The target is a cupin type-2 domain-containing protein, and the binder is a 116-residue nanobody. The site combines strands and adjoining loops from near the two ends of the target chain.

Target sequence: MPVVRSSEGVTHEIHGARFVSYASPRVGSRELCAWRGEIPAGTKAPAHTVDREEVFHLLTGELLITLDGRTERVTAGDTVIIGSGATLAVENPTDRTATSWVTTSVGLTAELADGTRITPPWAN

Starting nanobody: QVQLVESGGGLVQPGGRLRLSCAASGFTNSIIIMQWYRQSPGTERELVAAIWIGVGYTDYGDSVKGRFTISRDNAKTTVYLEMNSLKPEDTATYYCSADDNEGTYWGRGTQVTVSS

Predicted starting complex, target first:
């Protein structure tokens, strides 16, 4: 069935953030994956480097997003294009949860600060 | 049936030490990450420590960095939290979680109380 119902999202709670996966290879997508991100108040996520382009759309709240060393304030309705190979860090300095919709291509991996590579479960 | 069983909680004096364990069983997929969270009544759950099981990469919440250490056993089915220099603000229910690519699973929690 090509429709993934809102109740069928798979929740990954990793490093204090929630990622609700709605599209991934597990449910039959072949090229793109997508998730809803929930980034709690006060979150300061560590920098990581992604190997696929991500489109990050902020649905609610406000974030500070650092992309290749440059920090921008992102507010609800804004879209961030994170290029393949970019280093990304996300901070929620507010007292409220921020929510986002993110899509990227299947096969995403991330490189952590010490060069370690991981495969994020919400994108696979 | 997936199961995460925490143990090692208890009452300890400020400055004391405690070691928590979380045993994972029933997973049919390889566990990707295991984590410790904690929660006091009336607060949101807070990350304490995480370990990416395959590669061994660790991360910590700011409030425990330098005092707590997460580790795994050789079989990669049990994780530990070594808690040193405990403070009253470390009092909470400590929850283990694991993610096996099919979602995040949670244990029932173990109580840690730091009081004189």
């Amino acid at each position: 069935m090509p429709v993934v119902r809102s109740s069928e999202g798979v929740t990954h709670e990793i490093h204090g953030a929630r990622f609700v996966s709605y599209a991934s290879p597990r449910v039959g997508s072949r090229e793109l994956c997508a998730w809803r991100g929930e980034i709690p108040a006060g979150t300061k996520a560590p920098a990581h480097t992604v190997d696929r382009e991500e489109v990050f759309h902020l649905l609610t709240g406000e974030l500070l997003i650092t992309l290749d060393g440059r920090t921008e304030r992102v507010t609800a309705g804004d879209t961030v294009i994170i290029g393949s190979g970019a280093t990304l860090a996300v901070e929620n300095p507010t007292d409220r949860t921020a929510t986002s919709w993110v899509t990227t291509s299947v096969g995403l991996t991330a490189e952590l600060a010490d060069g370690t590579r991981i495969t994020p479960p919400w994108a696979n | 049936q997936v199961q995460l069983v925490e143990s090692g909680g208890g009452l300890v004096q400020p400055g004391g030490r405690l070691r928590l364990s979380c045993a994972a069983s029933g997973f049919t997929n390889s566990i990707i990450i295991m984590q410790w969270y904690r929660q006091s009544p009336g607060t949101e759950r807070e990350l304490v420590a995480a370990i990416w099981i395959g590669v061994g990469y660790t991360d910590y919440g700011d409030s425990v960095k330098g005092r707590f250490t997460i580790s795994r056993d050789n079989a990669k089915t049990t994780v530990y939290l070594e808690m040193n220099s405990l403070k009253p603000e470390d009092t909470a229910t400590y929850y283990c979680s694991a993610d096996d690519n099919e979602g995040t699973y949670w244990g029932r929690g173990t109580q840690v109380t730091v009081s004189s």

Numbering runs sequentially along each chain, without an antibody scheme. At the outset, the nanobody's Q35, Y37 and T104 hydrogen-bond to the target backbone between T11 and G16, while CDR2 lies against a second target segment, from L112 to P121. Every structure here, and every gain or loss in binding, is a computed estimate rather than a measurement.

## Y57R

Y57R replaces a CDR2 tyrosine that rests on target L112, D114 and T116. The predicted interaction loses a great deal of strength against the parent sequence, here the starting nanobody. No reliable pose emerges, but a flexible, charged arginine is plausibly a poor substitute for a ring lying against leucine, even with an aspartate nearby.

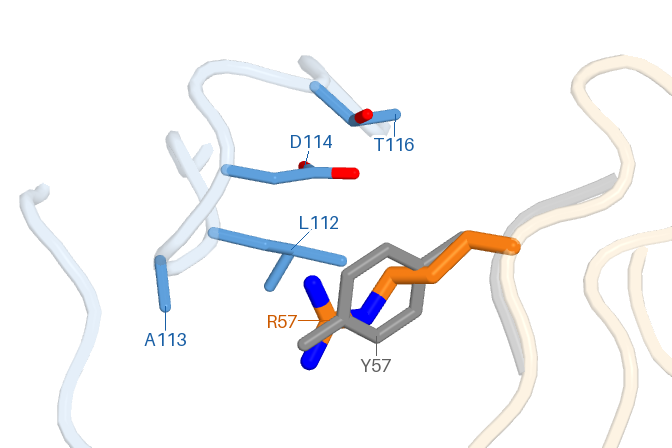
Y57R laid onto the parent's pose, with the old side chain gray, the new one orange, and target L112, A113, D114 and T116 blue. The close-ups each come from a single predicted structure, whose polar contacts are dashed; some don't hold up in repeat predictions, and the text doesn't count them.

## V55E

V55E changes a CDR2 valine that touches target T116. The prediction places this variant above the parent sequence, and the change is carried forward. E55 still meets T116, and the binder's E102 now packs against its salt-bridge partner, target R26. Glutamate may suit the polar surroundings near target R117, although no salt bridge to that residue appears.

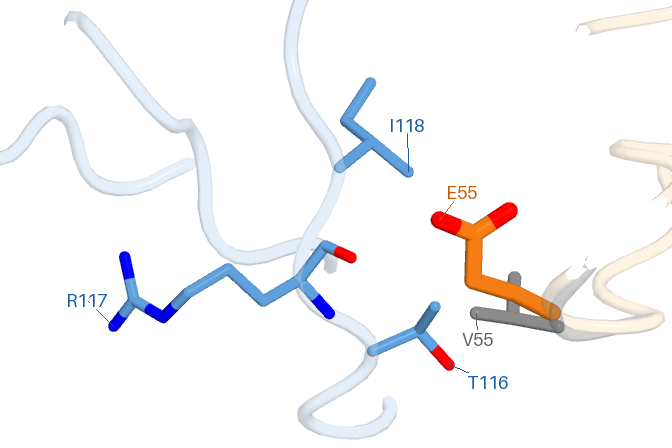
V55E beside target T116, R117 and I118.

## D59R

D59R reverses the charge of a CDR2 aspartate that now only grazes target H15. The change is predicted to make the nanobody bind far worse. The complex cannot be placed with confidence, so there are no contacts to explain why arginine is costly in this background.

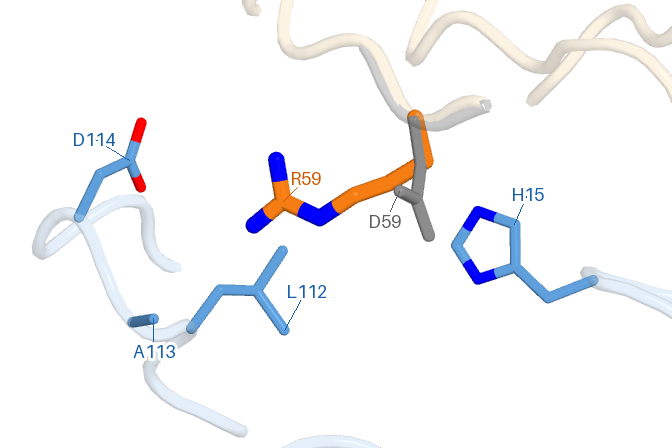
D59R laid onto the parent's pose, near target H15, L112, A113 and D114.

## I33N, D59Y and E102R

I33N changes a CDR1 residue packed against target I14, D59Y the aspartate near target H15, and E102R the CDR3 glutamate paired with target R26. This variant is expected to bind far worse, and it has no dependable pose. Putting a polar amide against I14 could cost hydrophobic contact, but the three effects cannot be separated.

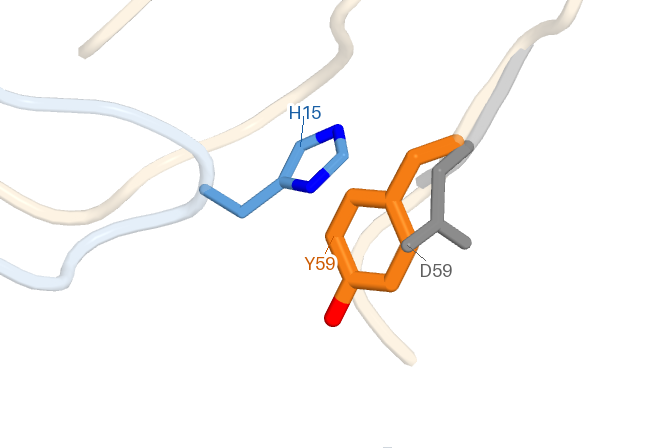
D59Y laid onto the parent's pose, beside target H15.

## Y57V

Y57V puts a small branched side chain where the tyrosine spans target L112, D114 and T116. In the model, this binder sticks less well than the parent sequence. Valine keeps L112 and T116 but loses D114, which suggests that it supplies some of the hydrophobic packing without the ring's reach.

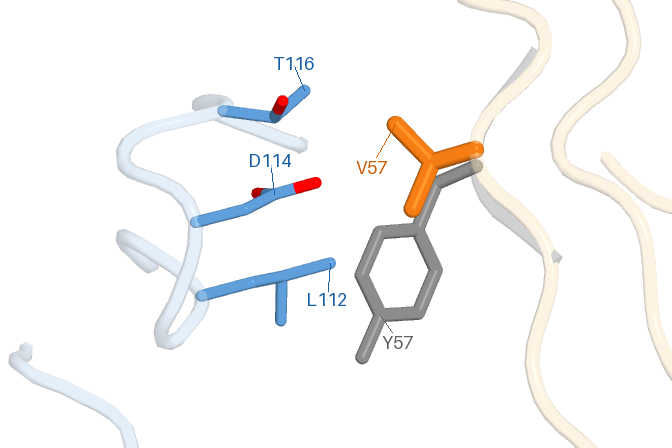
Y57V against target L112, D114 and T116.

## D99W

D99W replaces a CDR3 aspartate that hydrogen-bonds to target H12 and lies against H12 and I14. As modeled, it appears to impair binding severely. The nanobody adopts a different pose, with W99 on target I14, L112, T116 and I118 and no bond from this position to H12. The indole is probably too bulky for the original arrangement, and its new hydrophobic contacts do not seem to compensate.

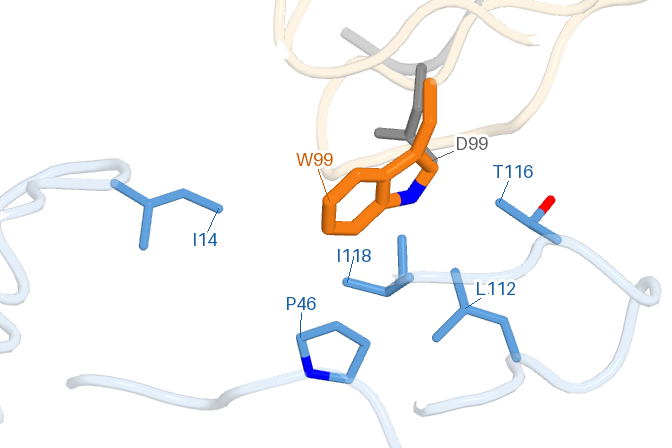
D99W with the old binder laid onto the new pose, among target I14, P46, L112, T116 and I118.

## I32Y, Q35N and Y57H

I32Y enlarges a CDR1 residue that skims target P121, Q35N shortens a glutamine bonded to the backbone of target E13 and H15, and Y57H alters the ring on target L112, D114 and T116. The computed interaction is far weaker than that of the parent sequence. No pose is trustworthy. Asparagine may fall short of the backbone and histidine offers less hydrophobic surface, though no single change can be blamed.

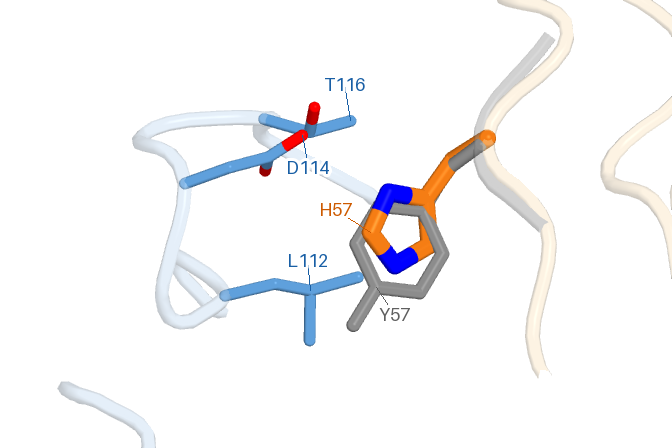
Y57H laid onto the parent's pose, against target L112, D114 and T116.

## G103S

G103S adds a small side chain to a CDR3 glycine that brushes target V10, T11 and H12. The calculation puts it far below the parent sequence. Serine makes the same faint contacts, and the binder's I33 gains target P121, so the contacts do not explain the loss. Perhaps glycine allows a backbone shape that helps neighboring T104 pair with the target strand.

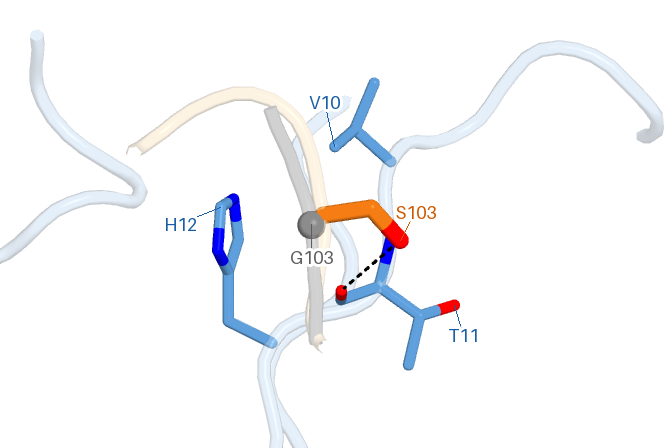
G103S alongside target V10, T11 and H12.

## E55P

E55P puts proline in place of the CDR2 glutamate resting on target T116. This makes the nanobody a much poorer binder in the prediction, with no well-defined pose. Proline restricts the backbone and removes its amide hydrogen, either of which could distort the turn between the binder's W52 and Y57.

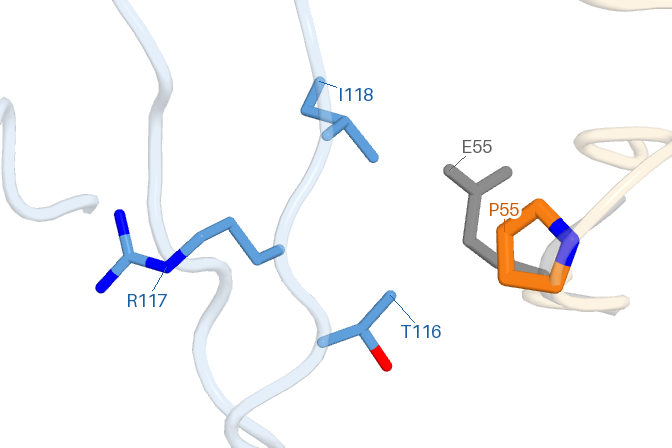
E55P laid onto the parent's pose, near target T116, R117 and I118.

## D99K

D99K swaps the aspartate bonded to target H12, and touching I14, for a long, positive side chain. The variant is expected to bind much worse. The model settles on no convincing pose, but lysine cannot accept a hydrogen bond as a carboxylate can, and its length may be hard to accommodate.

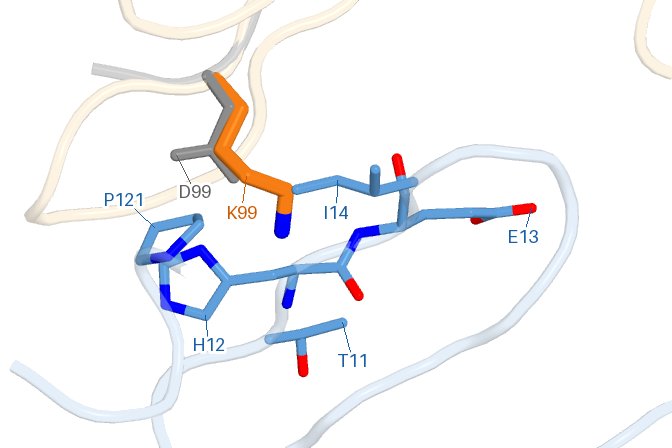
D99K laid onto the parent's pose, with target T11 through I14 and P121.

## D99N

D99N keeps the size of that same aspartate, against target H12 and I14, while removing its charge. The binder bearing it is predicted to hold on far less well than the parent sequence. N99 retains I14 but loses H12, hydrogen bond included, and the binder's N101 comes off target P121. Since shape hardly changes, the carboxylate itself seems to matter.

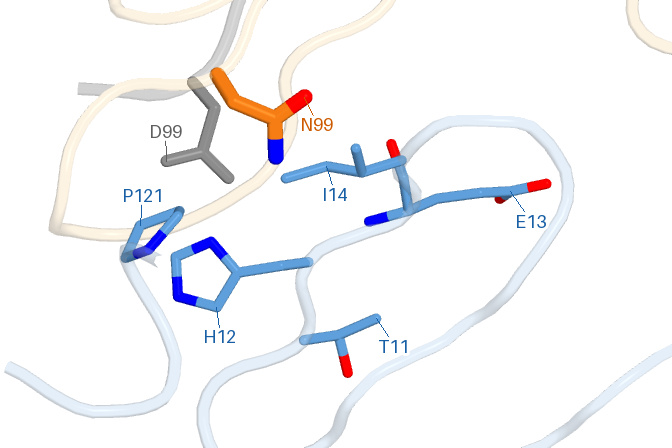
D99N with target T11 through I14 and P121.

## N101G

N101G removes a CDR3 side chain that sits against target P121. When modeled, it appears to enhance binding, and it joins V55E in the parent sequence. G101 trades that packing for a hydrogen bond from its backbone to target R26. Glycine's flexibility probably lets the loop turn a carbonyl toward the arginine.

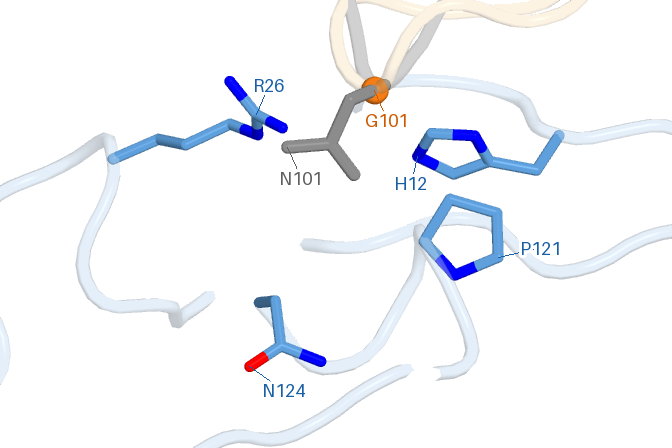
N101G among target H12, R26, P121 and N124.

## E55F

E55F puts an aromatic ring where the glutamate now touches target T116 and I118. The modeled interaction loses much of its strength relative to the parent sequence. F55 keeps both contacts and adds target R117, so lost packing is no explanation. A large nonpolar group may suit this edge of the site less than a carboxylate or the smaller valine.

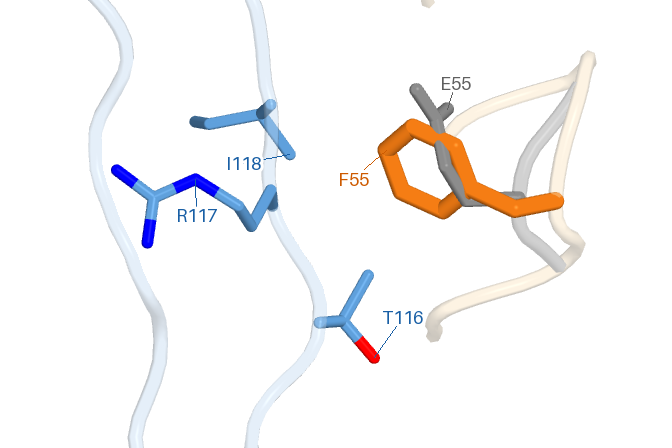
E55F beside target T116, R117 and I118.

## Y57I, D59V and G103E

Y57I removes the ring from target L112, D114 and T116, D59V changes the aspartate now resting on target H15, and G103E replaces the glycine skimming target V10 through H12. The prediction ranks the variant far below the parent sequence. I57 loses D114, while V59 and E103 keep their predecessors' contacts. The binder's Y37 and D99 gain target E13 and I14 respectively, but its W52 leaves target P121. The changes at 57 and 103 echo earlier losses, though neither is isolated here.

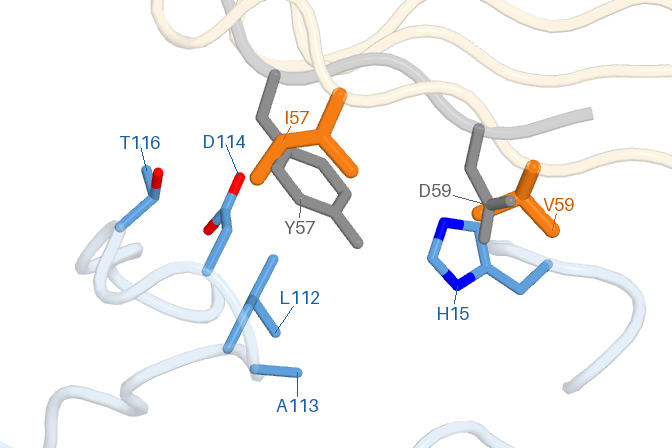
Y57I and D59V with target H15, L112, A113, D114 and T116.

## G54S, D59R and E102R

G54S alters a CDR2 glycine with no persistent target contact, D59R replaces the aspartate on target H15, and E102R removes the salt bridge to target R26. Together they are predicted to make the nanobody bind better, and all three are carried forward.

R59 hydrogen-bonds to target H15 and packs against H15 and P46, while the binder's Y37 gains target E13. S54 still makes no lasting contact, and R102 only grazes target V10, H12 and R26. The reach of R59 is a tempting explanation, yet D59R alone was strongly unfavorable earlier. Any benefit presumably depends on its companions or on the intervening N101G.

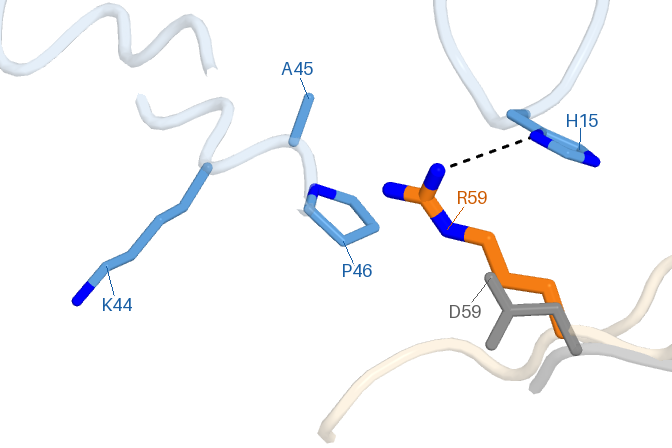
D59R with target H15, K44, A45 and P46.

## Y57F, R59N and G101V

Y57F takes the hydroxyl off the ring on target L112, D114 and T116, R59N shortens the residue reaching target H15 and P46, and G101V replaces the glycine bonded to target R26. This variant is expected to bind worse. F57 keeps its packing, but N59 loses P46 and the hydrogen bond to H15, and V101 loses the bond to R26. Those losses plausibly outweigh new contacts from the binder's I32, D99 and T104 to target P121, I14 and T11 respectively, although the missing hydroxyl may also matter.

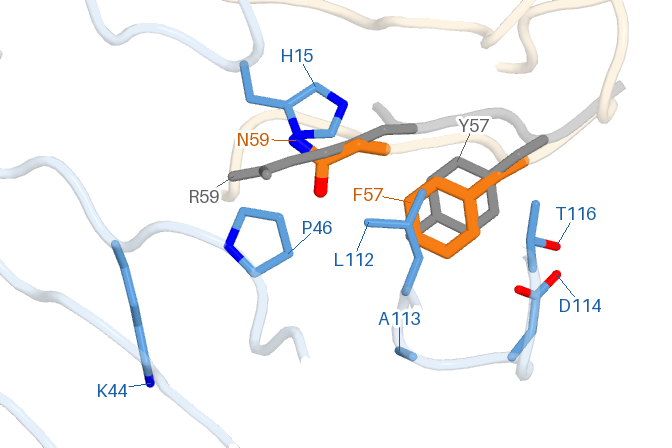
Y57F and R59N with target H15, K44, P46, L112, D114 and T116.

## What the target asks of a binder

The best design carries G54S, V55E, D59R, N101G and E102R. It is predicted to bind far better than the starting nanobody, with a confidently modeled interface.

Final sequence: QVQLVESGGGLVQPGGRLRLSCAASGFTNSIIIMQWYRQSPGTERELVAAIWISEGYTRYGDSVKGRFTISRDNAKTTVYLEMNSLKPEDTATYYCSADDGRGTYWGRGTQVTVSS

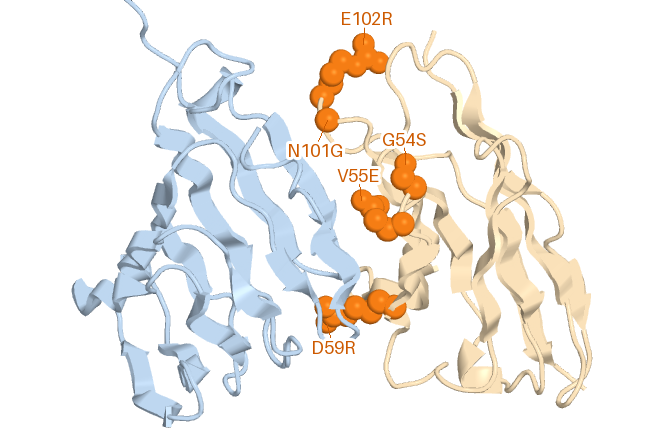
The whole final complex, with the target pale blue, the binder pale orange, and side chains that differ from the start as orange spheres.

The predictions favor a binder that keeps Q35, Y37 and T104 hydrogen-bonded along the target backbone from T11 to G16, with hydrophobic I33 on target I14 and W52 across target H15, I118 and P121. None of these was changed alone. The evidence is more direct for a short carboxylate at binder position 99, facing target H12, and for tyrosine at 57, spanning target L112, D114 and T116.

Around that core, they favor glutamate at binder position 55, glycine at 101 for its backbone bond to target R26, and glycine at 103. Arginine at 59, reaching target H15 and P46, is favored only as tested alongside the binder's S54, G101 and R102. They argue against arginine or valine at 57, proline or phenylalanine at 55, a side chain at 103, and neutral, positive or bulky replacements at 99, even where the newcomer touches more of the target.